Side-chain chemistry at the interface between a nanobody and a rust fungus protein

A surface that mixes hydrophobic, polar and charged groups requires a binder to cover nonpolar side chains without leaving buried polar atoms unpaired. The site examined here, on a pectinesterase inhibitor domain-containing protein from Puccinia graminis f. sp. tritici, posed this problem across strands, loops and helices. All structures, and all verdicts on binding, were computed rather than measured.

Target sequence: MANRTPFHVSFVVISLLAHLSFSISQKTPLTCSKIITLDKGECVKARDSISYTPRGTTKPIERVIPVSYSKCFILVNTTRSTAEVFSKADIDKNINQILDKCSSHAGNYKPDTNLDVQIRDIPSYLTNVYGAFQHMNEAVCNTDSDGGKNDKKDCTDAFNKIPTNNLDQLLDKPGGKTASKIISLEKSCKIEIASTNDLPVTEQKKKLFSSLNKILNSCNKQSGYLGLEKGTDGLNGRLSMKTLRPDA

Starting nanobody: EVQLVESGGGLVQPGGSLRLSCAASGFTFNSRTVIHWVRRAPGKGEELVARLFLENGITYYADSVKGRFTISADISKNTAYLQMNSLRVEDTAVYYCARDLVPYHIFRPTNFNEHWGQGTLVTVSS

Backbone model:
């Protein structure tokens, strides 16, 4: 918390005077980036791609709502309470605070403790993240100079030892539960399978094996990524699959 | 604490050259680092001049400086640079270095994470 505003707001506050609350520099609910630009049209399309229940509300269990269109990424976080829902109109109004007031720049809008909206760009030349979600169900290979140490057998062994339930869904450990992130490591290969909305991965292991093979066949020994449009609970979730170096 | 310190500004004649430096401390340049050079001329708003993505070396330049300015970084010195050639009077401005981080995953991007230096003045006049 040392650097905060461009206009001389300082950390030097001793706050041990009978009150336990830390005195933070007062911030408006809206913060705009000065350097990260957006294509507002893409962001409107991302906003409009959010899926809602038939009653036009968020789904109570889906607290993290990530959407993108082209280079615009929007993240909506709702309250931790499972009873809280928001209408499409409420969500759009809060997204529009950024789109209308940040001069086509990235921003964060947190009007209260119940809702947090972030909008920023995802440049198309970020190959290991954006590429995987631009071309769903197709492998994107890491071209980093120190990539390429993933032995195909090690990745296959790491995947095969992931336990499953009777619906062929991945478990976080033997006898465990489905989870939003599944990690398995074998020698030279770390596999990570994760949802984008923090809800459990529900896709069948046999289908995920086909996805793994796309990475292994396309990327040879290099780290790789693949995105899937479905395979998690909630309305707005995607899956990512990654083959990584074991130390990543 | 993250700090960026610009240096290398000064007075130069039109057609001359300067090299600005941006020394970083409190973090180490890595593949997620994006360096920006932004300038503010008297009576004008901020203009993005150059951007460098450390992961793959991709750069961006404002049209007003293309072909004349070059952004670079020396990871071993944790320092970024802006080489400014063929300077013009309209390049007169305070130049700021800023840092951002690229999202590591689209499902969990960090908030934009801008840190700015104090600026260094470049004056181009005869």
């Amino acid at each position: 918390m040392a650097n905060r505003t461009p206009f001389h707001v300082s950390f030097v506050v001793i706050s041990l005077l009978a009150h336990l609350s830390f005195s933070i520099s007062q911030k408006t609910p809206l913060t705009c980036s000065k350097i990260i630009t957006l294509d507002k049209g893409e962001c409107v399309k991302a906003r409009d791609s959010i899926s809602y229940t038939p009653r036009g509300t968020t789904k109570p269990i889906e607290r993290v709502i990530p959407v993108s269109y082209s280079k615009c990424f929007i993240l909506v976080n709702t309250t931790r309470s499972t009873a809280e829902v928001f209408s499409k109109a409420d969500i759009d109004k809060n997204i529009n605070q950024i789109l209308d007031k940040c001069s086509s720049h990235a921003g964060n809008y947190k009007p209260d403790t119940n809702l947090d909206v972030q909008i920023r760009d995802i440049p198309s030349y970020l190959t290991n993240v954006y590429g995987a979600f631009q071309h769903m169900n197709e492998a994107v290979c890491n071209t980093d100079s120190d990539g390429g140490k993933n032995d195909k057998k090690d990745c296959t062994d790491a995947f095969n030892k992931i336990p499953t339930n009777n619906l062929d869904q991945l478990l976080d450990k033997p006898g465990g539960k489905t989870a939003s992130k599944i990690i398995s490591l074998e020698k030279s290969c770390k596999i990570e399978i994760a949802s984008t909305n923090d809800l459990p991965v529900t896709e069948q292991k046999k289908k995920l094996f086909s996805s793994l093979n796309k990475i292994l066949n396309s990327c040879n020994k290099q780290s790789g990524y693949l995105g899937l449009e479905k395979g998690t609970d909630g309305l707005n979730g995607r899956l990512s699959m990654k083959t990584l170096r074991p130390d990543a | 604490e993250v700090q960026l310190v610009e240096s290398g500004g000064g007075l130069v004649q039109p057609g001359g050259s300067l090299r600005l430096s941006c020394a970083a401390s409190g973090f180490t340049f890595n593949s997620r680092t994006v360096i920006h050079w932004v300038r503010r001329a008297p009576g004008k708003g901020e203009e993005l001049v150059a951007r460098l993505f450390l992961e793959n070396g991709i750069t961006y330049y404002a049209d007003s400086v293309k072909g004349r300015f070059t952004i670079s970084a020396d990871i071993s010195k944790n320092t970024a640079y802006l080489q400014m050639n063929s300077l013009r009077v309209e390049d007169t401005a305070v130049y700021y270095c800023a840092r951002d981080l690229v999202p590591y995953h689209i499902f969990r991007p960090t908030n934009f994470n801008e840190h700015w230096g104090q600026g260094t003045l470049v004056t181009v006049s005869s």

Residues were numbered sequentially along each chain, without an antibody scheme. Each mutant was built from and compared with the reference, the best design up to that point.

Upon F107R+E114A, both in the binder's CDR3, the complex was predicted to form less readily. Phe107 had rested against target Thr196, while Glu114 had hydrogen-bonded to target Ser33 and the backbone of Lys34 and Ile35. Alanine cannot make these side-chain bonds, but the mutant could not be placed reliably, and neither change was isolated.

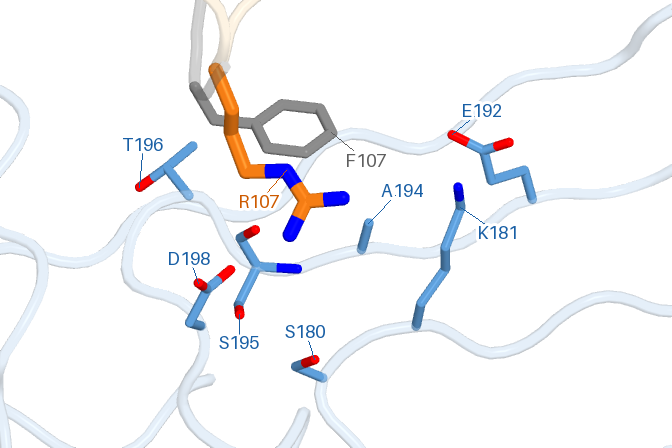
F107R laid onto the earlier pose near target Thr196 and Asp198, with the old side chain gray, the new one orange and target residues blue. Throughout, dashed lines are the polar contacts of just the one model drawn; the text goes by what most predictions agree on, which may be fewer bonds.

Our calculations indicated that E55L+F112I favored complex formation. In CDR2, Glu55 had only grazed target Leu126, and Leu55 found no stable partner. In CDR3, Phe112 had filled a target pocket lined by Thr31, Cys32, Ser33, Ile36 and Ala106 to Asn108; Ile112 touched less of it but made a backbone hydrogen bond to Asn108. The binder shifted, pairing its Arg51 with target Asp121 and its Phe107 with target Phe73, which may explain the gain. This mutant became the reference.

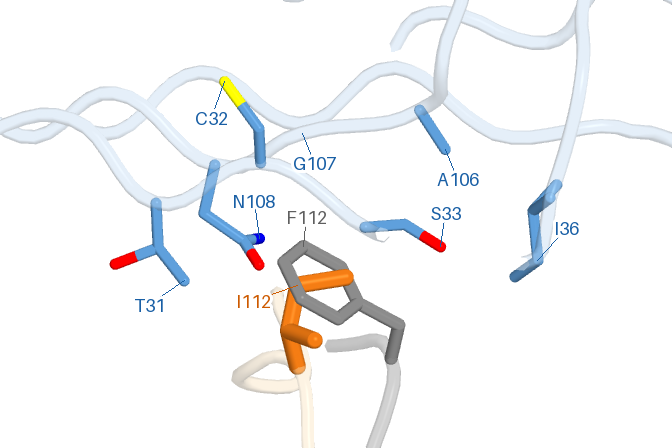
F112I among target Thr31, Ser33, Ile36 and Asn108.

The CDR3 changes T110A+E114D greatly weakened predicted binding. The Thr110 backbone had bonded to target Asn108 and Gln118, and Glu114 to target Ser33 and Lys34. Aspartate keeps the charge but is a methylene shorter, so it may have fallen short of that loop. No dependable model emerged, however, and the loss of threonine may also have mattered.

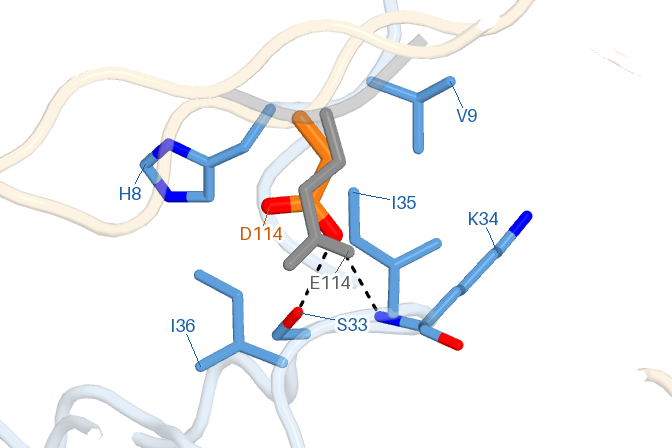
E114D beside target Ser33, Lys34 and Ile35.

When D100R+F107G was examined, computed binding was sharply diminished. In CDR3, Asp100 had lightly touched target Ile36, whereas Phe107 had lain against target Pro66, Phe73, Phe133 and Thr196. Glycine removed that ring, and arginine may have been repelled by nearby target Arg120, although the mutant's placement was uncertain.

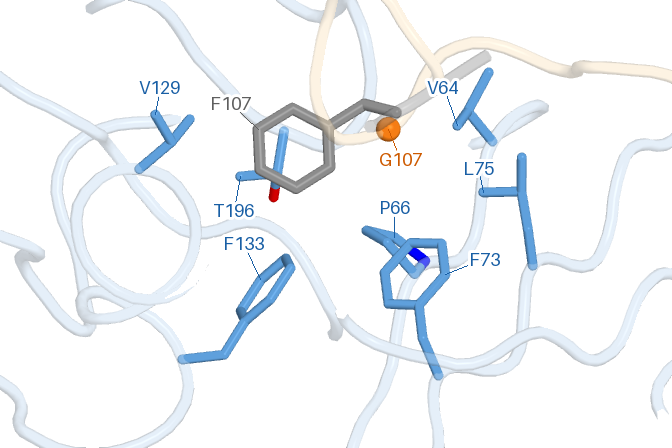
F107G near target Pro66, Phe73, Phe133 and Thr196.

Upon F107G+P109F, the modelled complex formed about as readily, and the reference was kept. Gly107 barely reached the target. Phe109 lay against target Leu75 and Gln118, where proline had met Leu75, Asn77 and Asp116. Either the new ring compensated for the old or Phe107 was dispensable, which would implicate Arg100 in the preceding mutant.

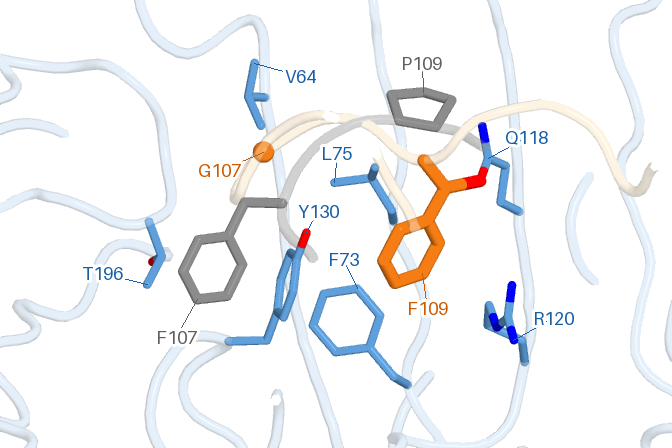
F107G+P109F near target Phe73, Leu75, Gln118 and Thr196.

According to the calculations, L55R+P109N favored association, and both changes were retained. Neither side chain at binder position 55 held a steady contact, and Asn109 only brushed target Leu75 and Gln118. The benefit may have been indirect, with removal of proline letting CDR3 settle: binder Thr110 now met target Phe73 and Arg120, and the backbone of binder Asn111 bonded to target Gln118. Binder Arg51 lost its salt bridge.

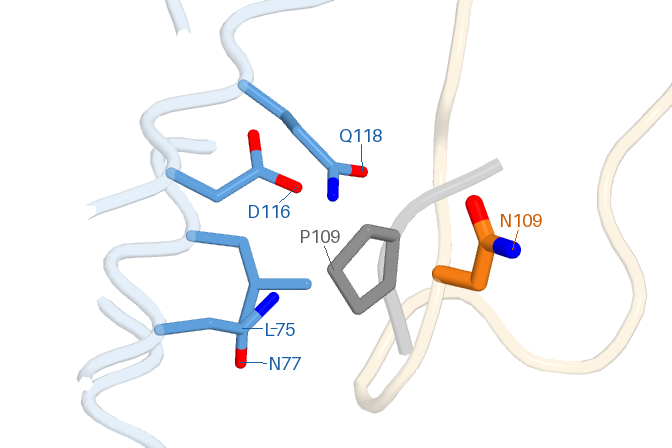
P109N near target Leu75, Asn77, Asp116 and Gln118.

Within CDR3, H105D+I112F strengthened predicted binding and gave the next reference. Binder position 105 had no persistent partner before or after. The restored Phe112 added target Thr31, Cys32 and Ile36 to the residues that isoleucine had covered, and binder Ala98 reached target Ile35. Fuller occupation of the pocket was a plausible cause, though Asp105 may have contributed.

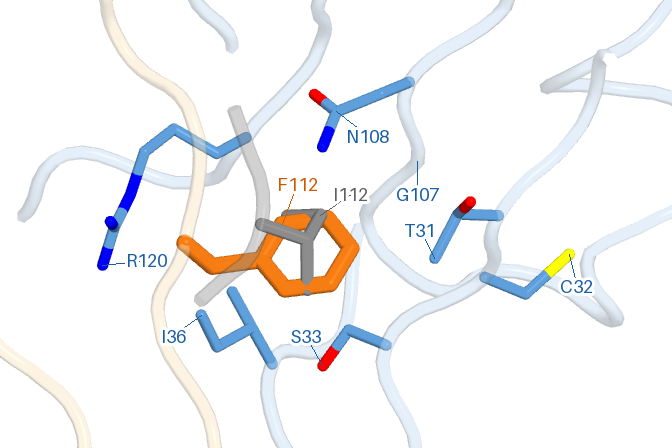
I112F among target Thr31, Cys32, Ile36 and Asn108.

D100Y was examined alone, and it diminished computed binding. Asp100 had by now formed a salt bridge with target Arg120, which tyrosine exchanged for packing against target Ile35 and Ile36. The binder moved, and its Arg108 lost target Thr196 and Asp198. The added nonpolar contact apparently did not repay the lost ion pair and the displacement.

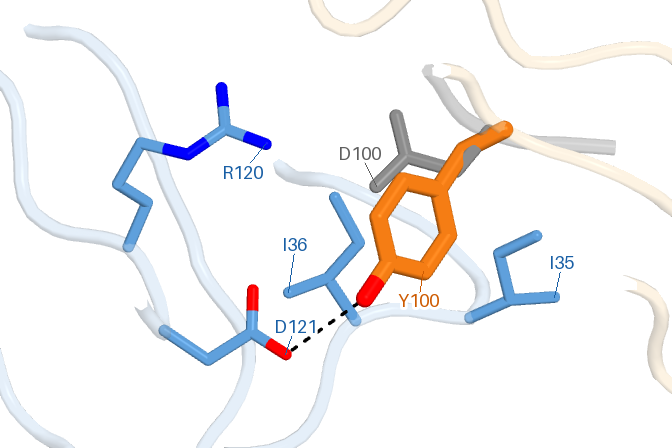
D100Y near target Ile35, Ile36 and Arg120.

Upon R55F+F112L, the complex was expected to form less readily. Arg55, which in this reference paired with target Asp144, gave way to a neutral ring that scarcely touched target Asp146. Leu112 stayed in the pocket but missed target Ile36, and binder Asp100 lost its salt bridge. Either change could have been responsible.

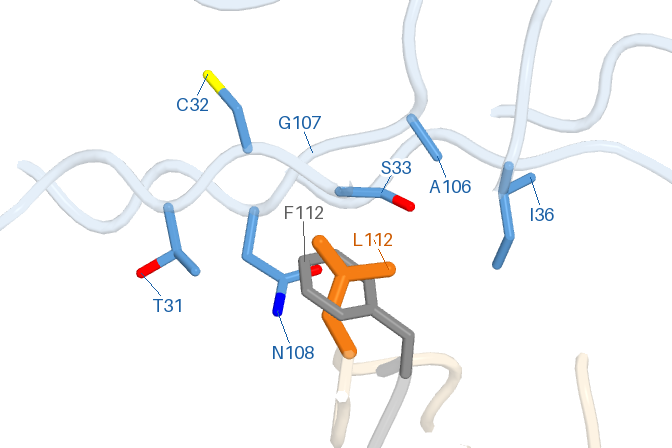
F112L among target Thr31, Ser33, Ile36 and Asn108.

Our calculations indicated that F53N+L101F disfavored complex formation. Asn53 in CDR2 still lay against target Tyr125, and position 101 in CDR3 remained marginal to target Arg120, while binder Asn111 lost its packing with target Asn108. These contacts explained little, although a small amide probably covers a tyrosine less well than a phenyl ring does.

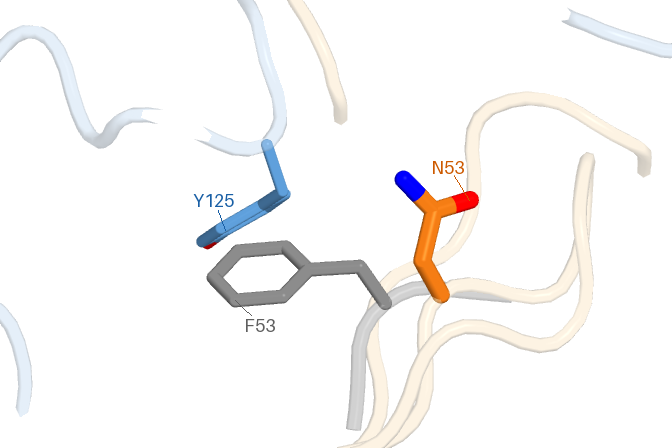
F53N beside target Tyr125.

The single CDR3 change I106M strengthened predicted binding and was carried forward. Isoleucine had touched target Ile122 and Tyr130. Methionine kept both, extended to target Phe73 and Arg120, and gained a backbone hydrogen bond to Tyr130. Its longer, unbranched side chain presumably reached between these residues more easily than β-branched isoleucine.

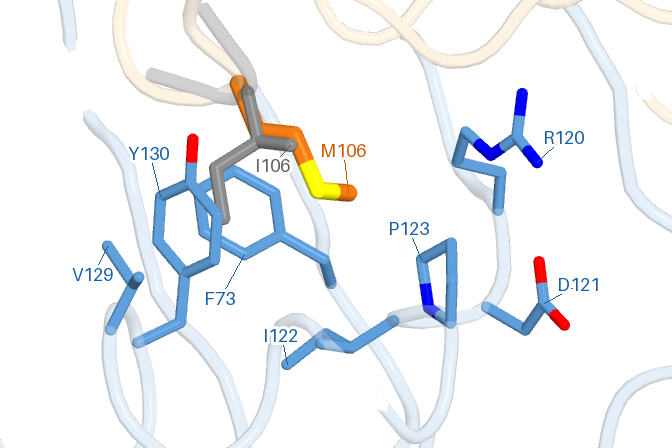
I106M among target Phe73, Arg120, Ile122 and Tyr130.

With F53W+F112L, modelled binding was diminished. Phe53 had covered target Pro123 and Tyr125, but the larger tryptophan retained only Tyr125. Leu112 lost target Ile36 and Ala106, consistent with an underfilled pocket, though the two effects could not be separated.

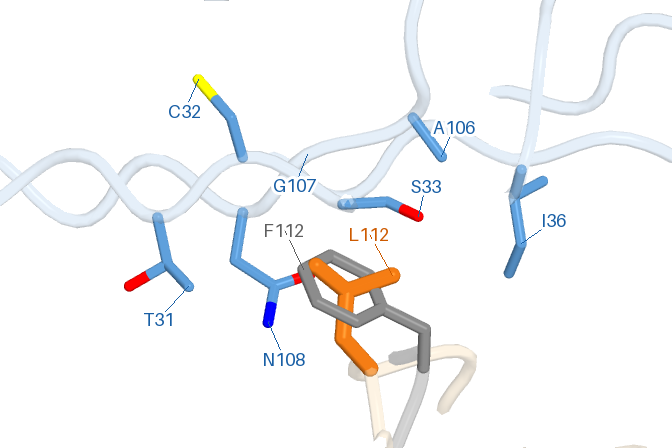
F112L near target Cys32, Ile36 and Ala106.

Upon L101F+V102L in CDR3, the computed complex formed less readily. Phe101 again only skimmed target Arg120, while Leu102 met target Leu126 in place of valine's partner, Pro123. Binder Phe53 and Arg55 also lost target Pro123 and Tyr125, respectively, suggesting that the extra bulk disturbed CDR2.

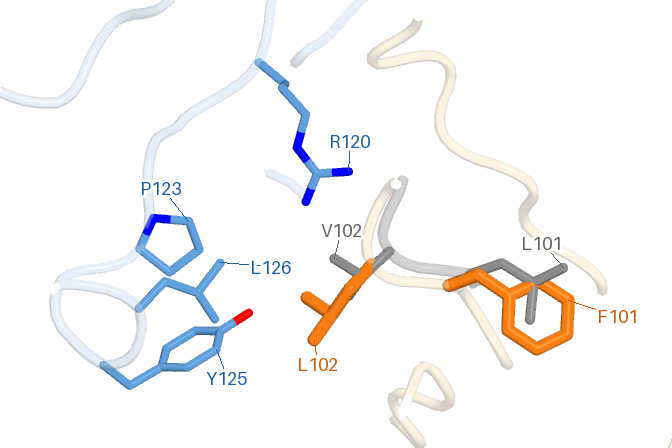
L101F+V102L near target Arg120, Pro123, Tyr125 and Leu126.

The calculations indicated that M106L+N109T disfavored association. Leu106 kept all of methionine's partners, and Thr109 gained a hydrogen bond to target Gln118, so the direct contacts did not explain the result. Nearby, other hydrogen bonds formed, but binder Arg108, Thr110 and Asn111 lost contacts with target Ser195, Leu75 and Gln118, respectively.

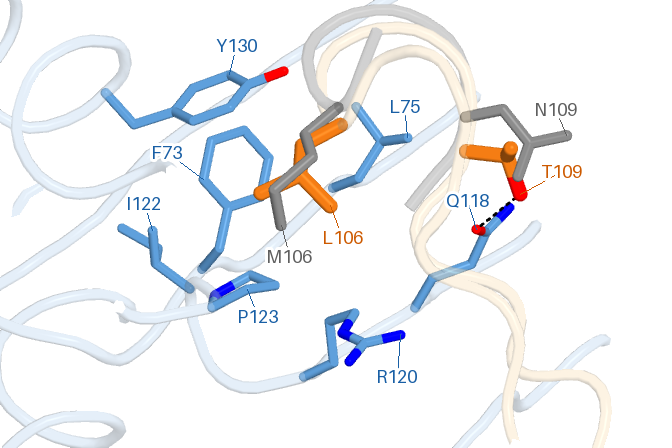
M106L+N109T near target Phe73, Gln118, Arg120 and Tyr130.

The best design overall was the reference established by I106M. It differed from the start by E55R+H105D+I106M+P109N and ranked far above it in predicted binding.

Final nanobody: EVQLVESGGGLVQPGGSLRLSCAASGFTFNSRTVIHWVRRAPGKGEELVARLFLRNGITYYADSVKGRFTISADISKNTAYLQMNSLRVEDTAVYYCARDLVPYDMFRNTNFNEHWGQGTLVTVSS

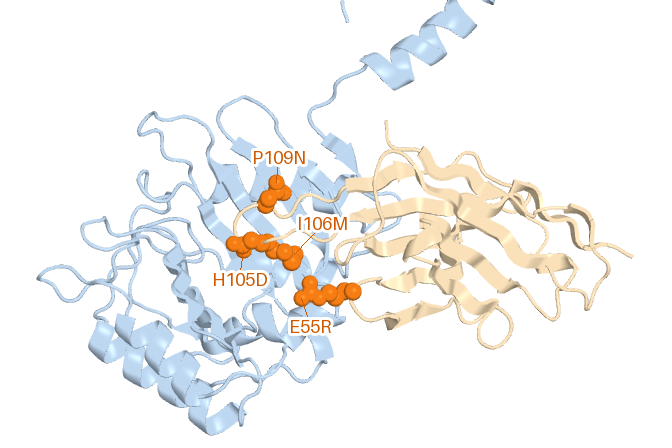
The whole final complex, with the target pale blue, the binder pale orange and side chains that differ from the start as orange spheres.

Taken together, the predictions favored an interface carried mainly by CDR3. The clearest preferences, each isolated by a single change, were flexible Met106 over isoleucine among target Phe73, Ile122 and Tyr130, and acidic Asp100 over tyrosine opposite target Arg120. Paired changes suggested an aromatic Phe112 for the pocket at target Ile36, a full-length Glu114 for the loop at target Ser33, and asparagine at binder position 109, beside Thr110. Around target Pro123 and Tyr125, the favored designs kept Phe53 and compact Val102. In the final, confidently modelled complex, binder Phe107 covered an aromatic patch, and binder Arg55, Asp105 and Arg108 paired with target Asp146, Lys181 and Asp198, respectively. The predictions argued against removing the binder's acid at position 100 and, less directly, against shortening Glu114, placing leucine at 112, or adding bulk at 53, 101 and 102.